# A minibinder for phosphoribosylpyrophosphate synthetase

The surface this binder covers runs from an acidic loop, across a patch of strands, to a short helix and the loop that follows it near the C-terminus. It belongs to phosphoribosylpyrophosphate synthetase from Acidimicrobiales, and the sequence used may be one domain of that protein. The 67-residue minibinder faces it mainly with helices 1 and 3.

Target sequence: MRHMTDGTEMETLSQATTRLSKAGYVENYTARDGHLACGKCGASYDPATVTIDEIVRFEGQSNPDDEAVAYAIDAGCGHRGLYVSAYGPDATADDIAVVAALPDARP

Starting binder sequence: SIENMTPYEFFMFARNIVRYTEPKEAIKILEEILKEVKKSKSPRVERNRKFWIKYVKILLKLLKKAQ

Folding the sequences together gives this model.
């Protein structure tokens, strides 16, 4: 998948996750029961309480409507991580509920 | 118009209706959007029809539950 900015930079999802991990977003979140779940530590964050520092949008190479979005999240108390949600057939009800509850991104 | 939106743009459009519109009015607007998605002949909507119906139905369920 490729970054969907103005087309002057081509960043893959893998490149974006590497860049954001180097910037301190080292946890990985999934959507579970309406919350952001950290796979390694088991912490659960209410999506309404977190801060979104960056949103990066990607298209599928074969189908540009096969979108994914990476969220750089500050969950508070020094916890920062990445949440990736599919915007297509792989989106789950948990993903939709979490994204619906996420705040708007910081300017 | 929904016919020019990407899937991300469509989901955020529908989600913002839930977030920034009174619940009874939001339900009405989302139900109208659902009808529009079901009947649209736009190639983009046709490619995404199943997924967009799924998104809108889940948002409606969340909204009705919060009532």
């Amino acid at each position: 998948m490729r970054h969907m900015t103005d087309g002057t930079e081509m960043e893959t999802l893998s490149q974006a996750t590497t860049r954001l991990s180097k910037a301190g977003y080292v946890e990985n979140y999934t959507a579970r029961d309406g919350h952001l779940a950290c796979g390694k530590c088991g912490a659960s964050y209410d999506p309404a309480t977190v801060t979104i520092d960056e949103i990066v949008r990607f298209e599928g190479q074969s189908n540009p409507d096969d979108e994914a979005v990476a969220y750089a999240i500050d969950a508070g108390c020094g916890h920062r991580g990445l949440y990736v949600s599919a915007y297509g057939p792989d989106a789950t009800a948990d993903d939709i509920a979490v994204v619906a509850a996420l705040p708007d991104a910081r300017p | 118009s929904i016919e020019n939106m990407t899937p991300y743009e469509f989901f955020m459009f529908a989600r913002n209706i839930v977030r920034y519109t009174e619940p009874k009015e939001a339900i009405k607007i989302l139900e109208e959007i659902l009808k529009e998605v079901k009947k649209s002949k736009s190639p983009r909507v046709e490619r995404n029809r199943k997924f967009w119906i799924k998104y809108v139905k889940i948002l409606l369920k969340l909204l009705k539950k919060a009532q």

All structures and outcomes here come from computation, and none is measured by experiment. Each step makes substitutions in the current lead, the best-scoring binder up to that point.

## Helix 1, the strands and the acidic loop

Step 1. What do P7N and R15F, both in helix 1, do to the starting design?

Result: Predicted binding is reduced, and neither is kept. Binder Asn7 adds hydrogen bonds to target Asp65, Asp66 and Tyr87 that proline did not make. Phe15 still rests against target Ala100 but cannot form arginine's salt bridge to Asp104, a loss that may outweigh the new bonds.

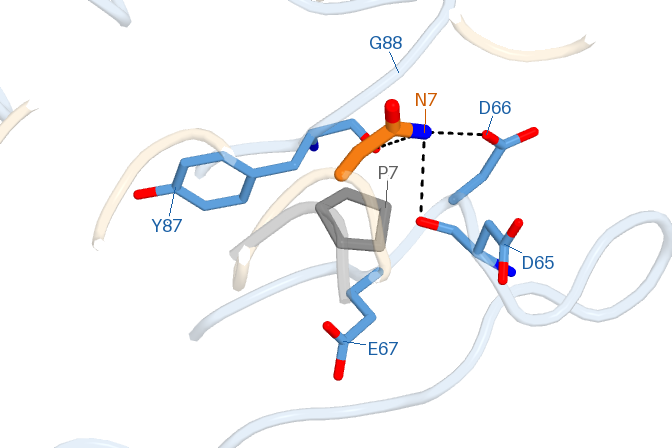
P7N is shown with target Asp65, Asp66 and Tyr87, with the old side chain gray, the new one orange and target residues blue. These views use one predicted model apiece and draw its polar contacts as dashes; the text goes by what most predictions agree on, which may be fewer bonds.

Step 2. How does the binder respond to T6R, just before helix 1, and R44K in helix 3?

Result: Predicted binding is essentially unchanged, so the current lead stays. Binder Arg6 trades threonine's hydrogen bond to target Glu67 for a salt bridge to Glu59, but lies near the target's positively charged Arg57. Lys44 drops the salt bridge to target Asp65. Gains and losses may roughly cancel.

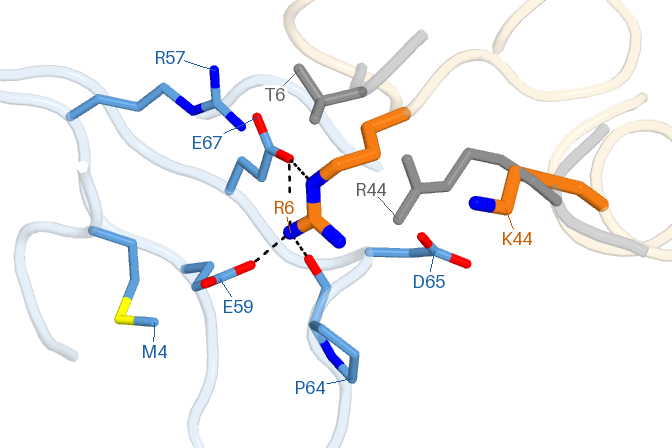
T6R and R44K appear with target Arg57, Glu59, Asp65 and Glu67.

Step 3. What about T6N together with E9D in helix 1?

Result: The pair is predicted to be harmless, but brings no gain and is not kept. Binder Asn6 hydrogen-bonds to target Glu67 as threonine does, and residue 9 only grazes target Arg57 with either acid. Similar chemistry seems to preserve a similar interface.

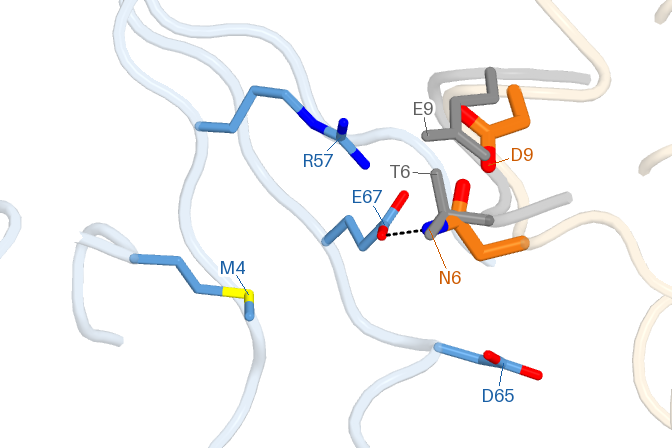
T6N and E9D are drawn with target Arg57, Asp65 and Glu67.

Step 4. What follows from T6E and Y8S, around the start of helix 1?

Result: The design is inferior by the score and is set aside. Binder Tyr8 lies against target Arg57, Val69 and Tyr87. The small serine loses Val69 and hydrogen-bonds to target Glu59, and the binder shifts. Glu6 also brings its negative charge close to Glu59. Lost ring packing and repulsion could both contribute.

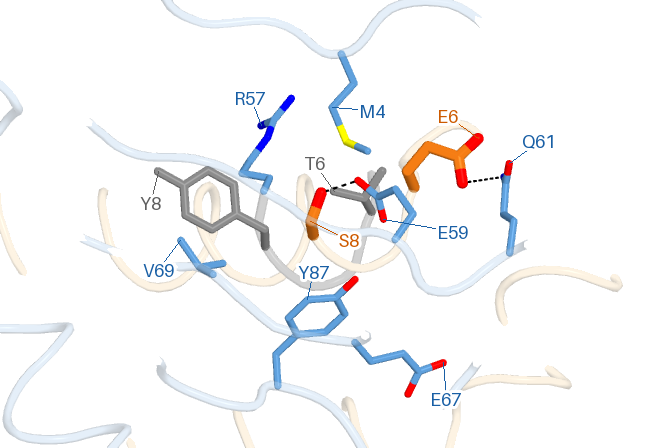
Y8S and T6E are shown with target Arg57, Glu59, Val69 and Tyr87.

## Helix 1 and the target's C-terminal segment

Step 5. How does R19I in helix 1 fare alongside R44K?

Result: Predicted binding is greatly reduced, and both are discarded. The binder can no longer be placed reliably on the target. In the current lead, Arg19 hydrogen-bonds to the backbone of target Ala100, Ala101 and Leu102, which an isoleucine side chain cannot do. Since R44K is tolerated in step 2, R19I is the likelier cause.

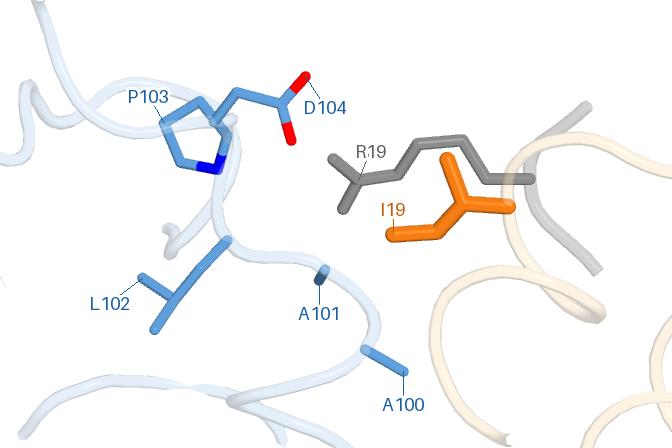
R19I appears with the target stretch from Ala100 to Asp104.

Step 6. What is the effect of T6D with R19Q?

Result: The pair is predicted to be helpful, and this design becomes the current lead. Binder Asp6 replaces the hydrogen bond to target Glu67 with a salt bridge to Arg57. Gln19 retains one of arginine's backbone partners, target Leu102, as its amide can still donate hydrogen bonds. Charge pairing plausibly helps, though the two substitutions cannot be judged separately.

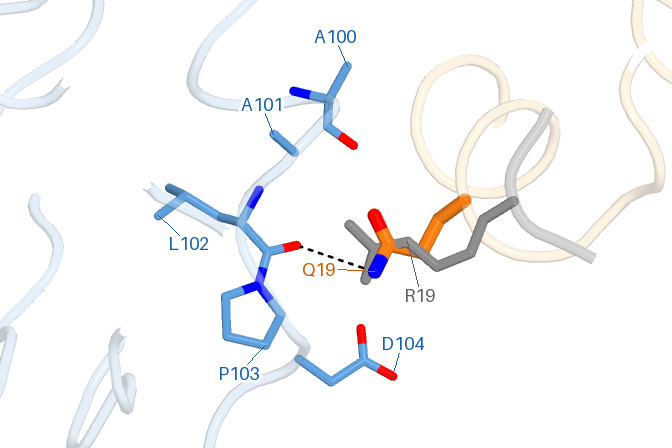
R19Q is drawn with target Ala100, Ala101, Leu102 and Asp104.

Step 7. What happens with R15F and, in helix 3, Y55P?

Result: This design is far inferior by the score and is dropped. Its modelled placement is too uncertain to read contacts from. In the current lead, Arg15 bonds to the backbone of target Val99, Leu102 and Pro103 and pairs with Asp104, while Tyr55 touches target Ile96. Phenylalanine cannot supply those polar bonds, and proline probably distorts helix 3.

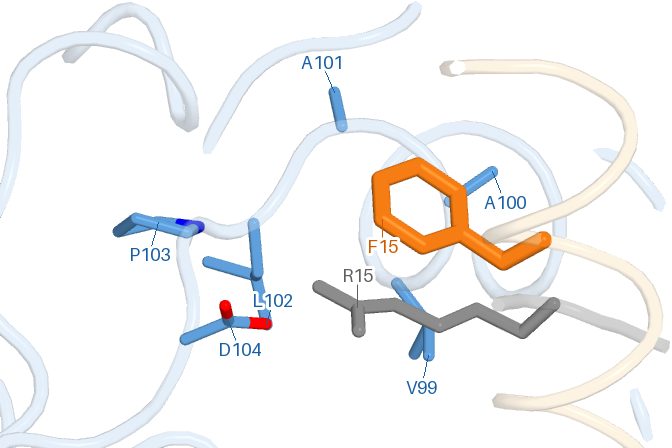
R15F is shown with target Val99, Leu102, Pro103 and Asp104.

Step 8. How do Y8R and R15I affect the design?

Result: They are predicted to be very harmful and are not kept. Again no dependable complex emerges. Arginine would replace the binder ring that covers target Val69 and Tyr87, putting a positive charge near Arg57. Isoleucine would remove the side-chain hydrogen bonds at binder position 15. Either could be responsible.

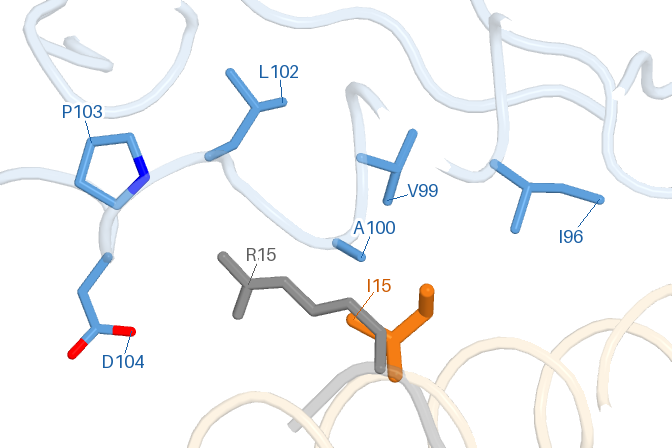
R15I appears with target Ile96, Val99, Leu102 and Asp104.

Step 9. What comes of pairing P7N with R15K?

Result: Predicted binding is improved, and both enter the current lead. The binder shifts, and where Pro7 only packed, Asn7 hydrogen-bonds to target Asp66 and the backbone of Asp65 and Tyr87. Lys15 gives up the salt bridge to target Asp104 but keeps backbone bonds to Val99 and Leu102. Compared with step 1, this suggests that donating to the backbone matters more at position 15 than the salt bridge does.

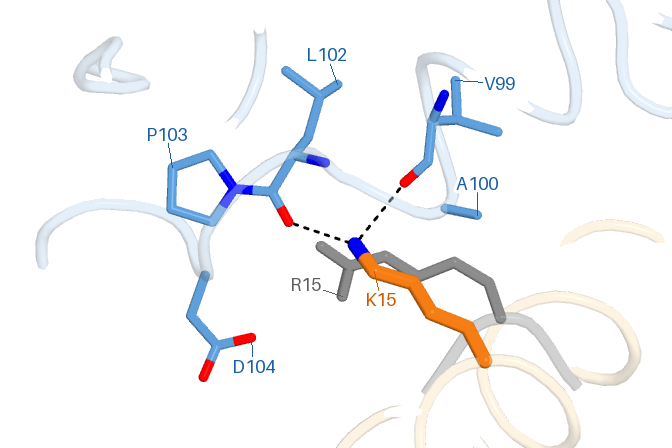
R15K is drawn with target Val99, Ala100, Leu102 and Asp104.

Step 10. What do the neighbouring helix 1 substitutions Q19V and Y20F do?

Result: Predicted binding is sharply reduced, so the current lead stands. Binder Tyr20 hydrogen-bonds to target Asp104, while Gln19 now only brushes Leu102 and Asp104. Neither replacement holds a lasting contact, and binder Asp6 and Asn7 lose contacts with target Asp65. This end of the helix appears to need polar groups.

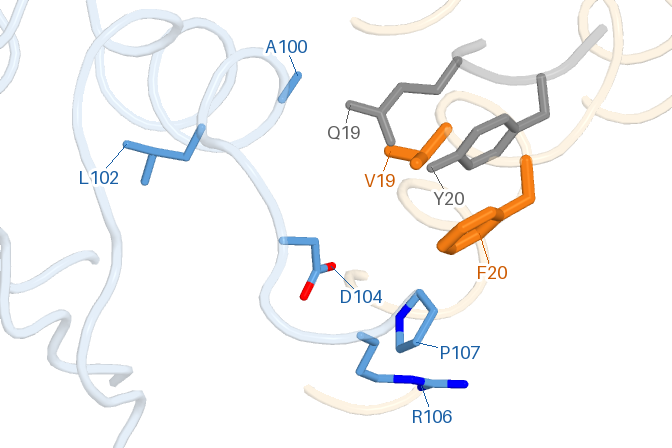
Q19V and Y20F are shown with target Ala100, Leu102 and Asp104.

## The helix 3 face

Step 11. How does the design change with K50G and F51S?

Result: It is superior by the score and becomes the current lead. Binder position 50 has no stable target contact before or after. Phe51 lay against target Gly88 and Pro89, whereas Ser51 touches only Gly88. Binder Lys54 gains a hydrogen bond to the Pro89 backbone, and Gln19 bonds to the backbone of target Ala100 and Leu102. Less bulk may let the binder settle better against this loop.

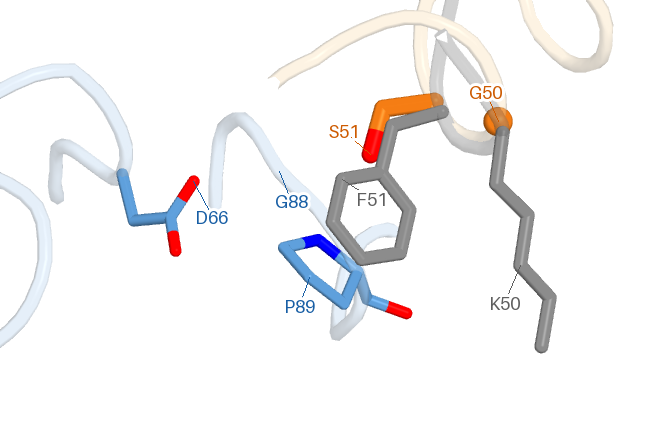
F51S and K50G appear with target Asp66, Gly88 and Pro89.

Step 12. What if R47E is combined with V56A?

Result: The combination is predicted to be harmful and is left behind. Binder Arg47 hydrogen-bonds to target Asn63 and forms a salt bridge with Asp65. Glutamate loses both, and its charge probably suits this acidic loop poorly. Binder position 56 does not engage the target either way, though alanine could affect the binder's own packing.

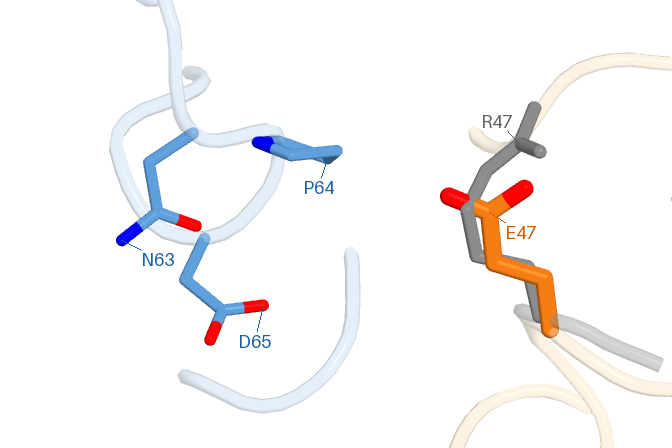
R47E is drawn with target Asn63, Pro64 and Asp65.

Step 13. Where do K54F and I58V take the design?

Result: Predicted binding is much reduced, and neither is retained. Binder Lys54 bonds to the backbone of target Pro89 and Ala91 and lies along Ile96, and phenylalanine keeps none of this. The shorter Val58 holds target Ile96 but loses Ala93, and the binder moves. Loss of the lysine's bonds is a likely contributor.

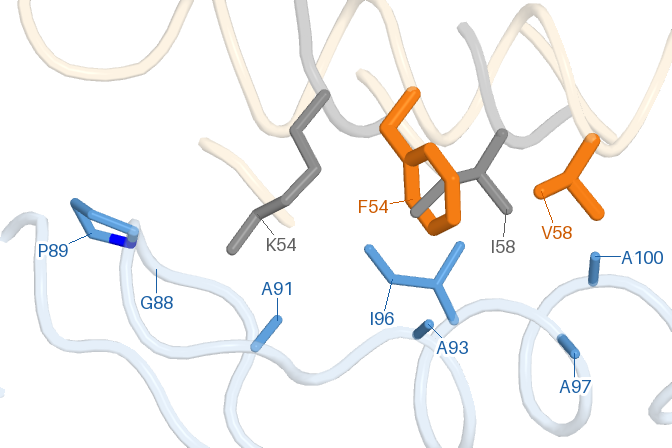
K54F and I58V are shown with target Pro89, Ala91, Ala93 and Ile96.

Step 14. And what does I58V do when its partner is Y55Q?

Result: By the score this design is inferior, so the current lead remains. Binder Gln55 still touches target Ile96 but lacks tyrosine's hydrogen bond to the Gly88 backbone. Val58 here keeps both target Ala93 and Ile96. The contacts point toward position 55, although a cost from valine cannot be excluded.

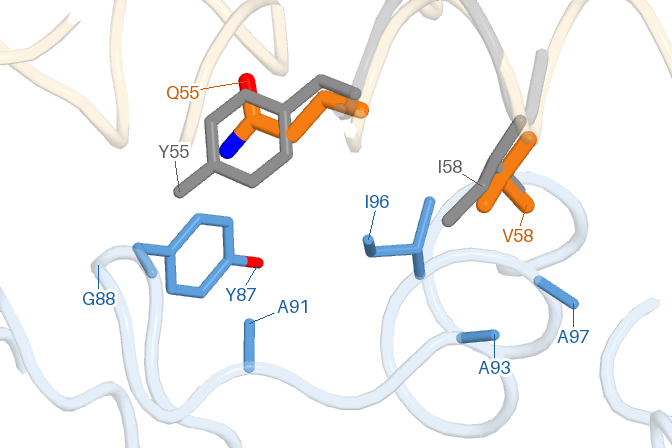
I58V and Y55Q appear with target Gly88, Ala93 and Ile96.

## Behind and beside the central patch

Step 15. What is the effect of I29E in helix 2 with W52R in helix 3?

Result: They are predicted to be harmful and are not carried forward. Neither position has a steady hold on the target, so their own contacts do not explain the outcome. Binder Phe11, however, loses its packing against target Ile96, Val99 and Ala100. Replacing hydrophobic residues with charged ones may disturb the fold that positions it.

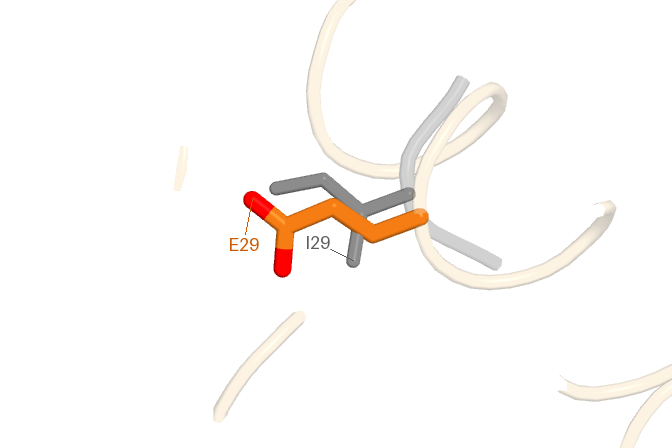
I29E is shown with no target residue near enough to be drawn.

Step 16. How do M12N in helix 1 and R44Y in helix 3 fare?

Result: Predicted binding is reduced, and the current lead is unchanged. Binder Met12 rests on target Tyr87, a contact the shorter, polar asparagine loses. Uncharged Tyr44 cannot keep the salt bridge to target Asp65. That bridge also disappears in steps 2 and 6 without a net penalty, so the methionine may matter more.

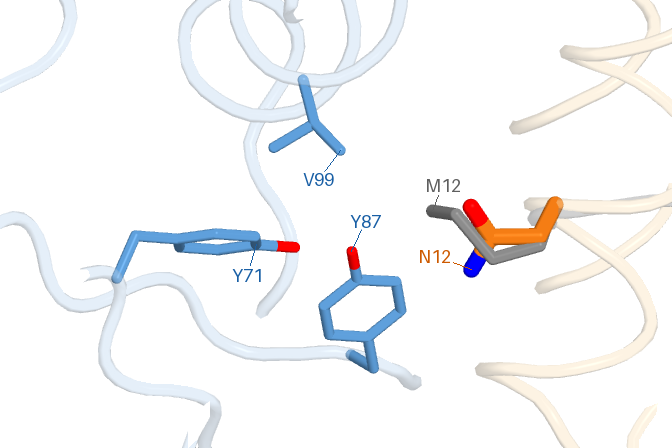
M12N is drawn with target Tyr71, Tyr87 and Val99.

## The whole interface

The best design is the one from step 11, far superior to the start by the score and with a confidently predicted interface. It carries T6D, P7N, R15K, R19Q, K50G and F51S.

Final binder sequence: SIENMDNYEFFMFAKNIVQYTEPKEAIKILEEILKEVKKSKSPRVERNRGSWIKYVKILLKLLKKAQ

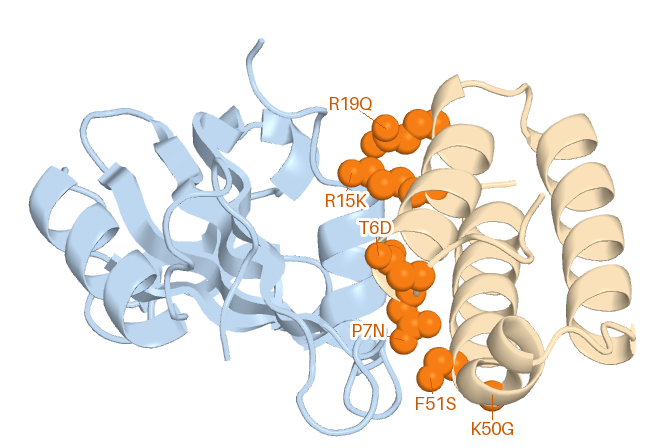
The final complex is shown with the target pale blue, the binder pale orange and the side chains that differ from the start as orange spheres.

The predictions favor a hydrophobic centre with polar groups around it. Binder Tyr8, Phe11 and Met12 cover target Tyr87 and nearby residues, while Phe11, Tyr55 and Ile58 gather on target Ile96. Aromatic or sizeable nonpolar side chains appear to suit these positions.

Around them, the target's exposed backbone favors hydrogen-bond donors: binder Asn7, Lys15, Gln19 and Lys54, along with the Tyr55 hydroxyl. Binder Tyr20 supplies a hydrogen bond to target Asp104. Complementary charges place binder Asp6 by target Arg57 and binder Arg44 and Arg47 by target Asp65, though positions 6 and 44 tolerate some variation. Small residues are favored as a pair at binder positions 50 and 51.

Because substitutions come in pairs, advice on any single position is an inference. The predictions argue against purely hydrophobic side chains at binder positions 15, 19, 20 and 54, an acid at 47, loss of the rings at 8 and 55, and charges at the apparently structural positions 29 and 52.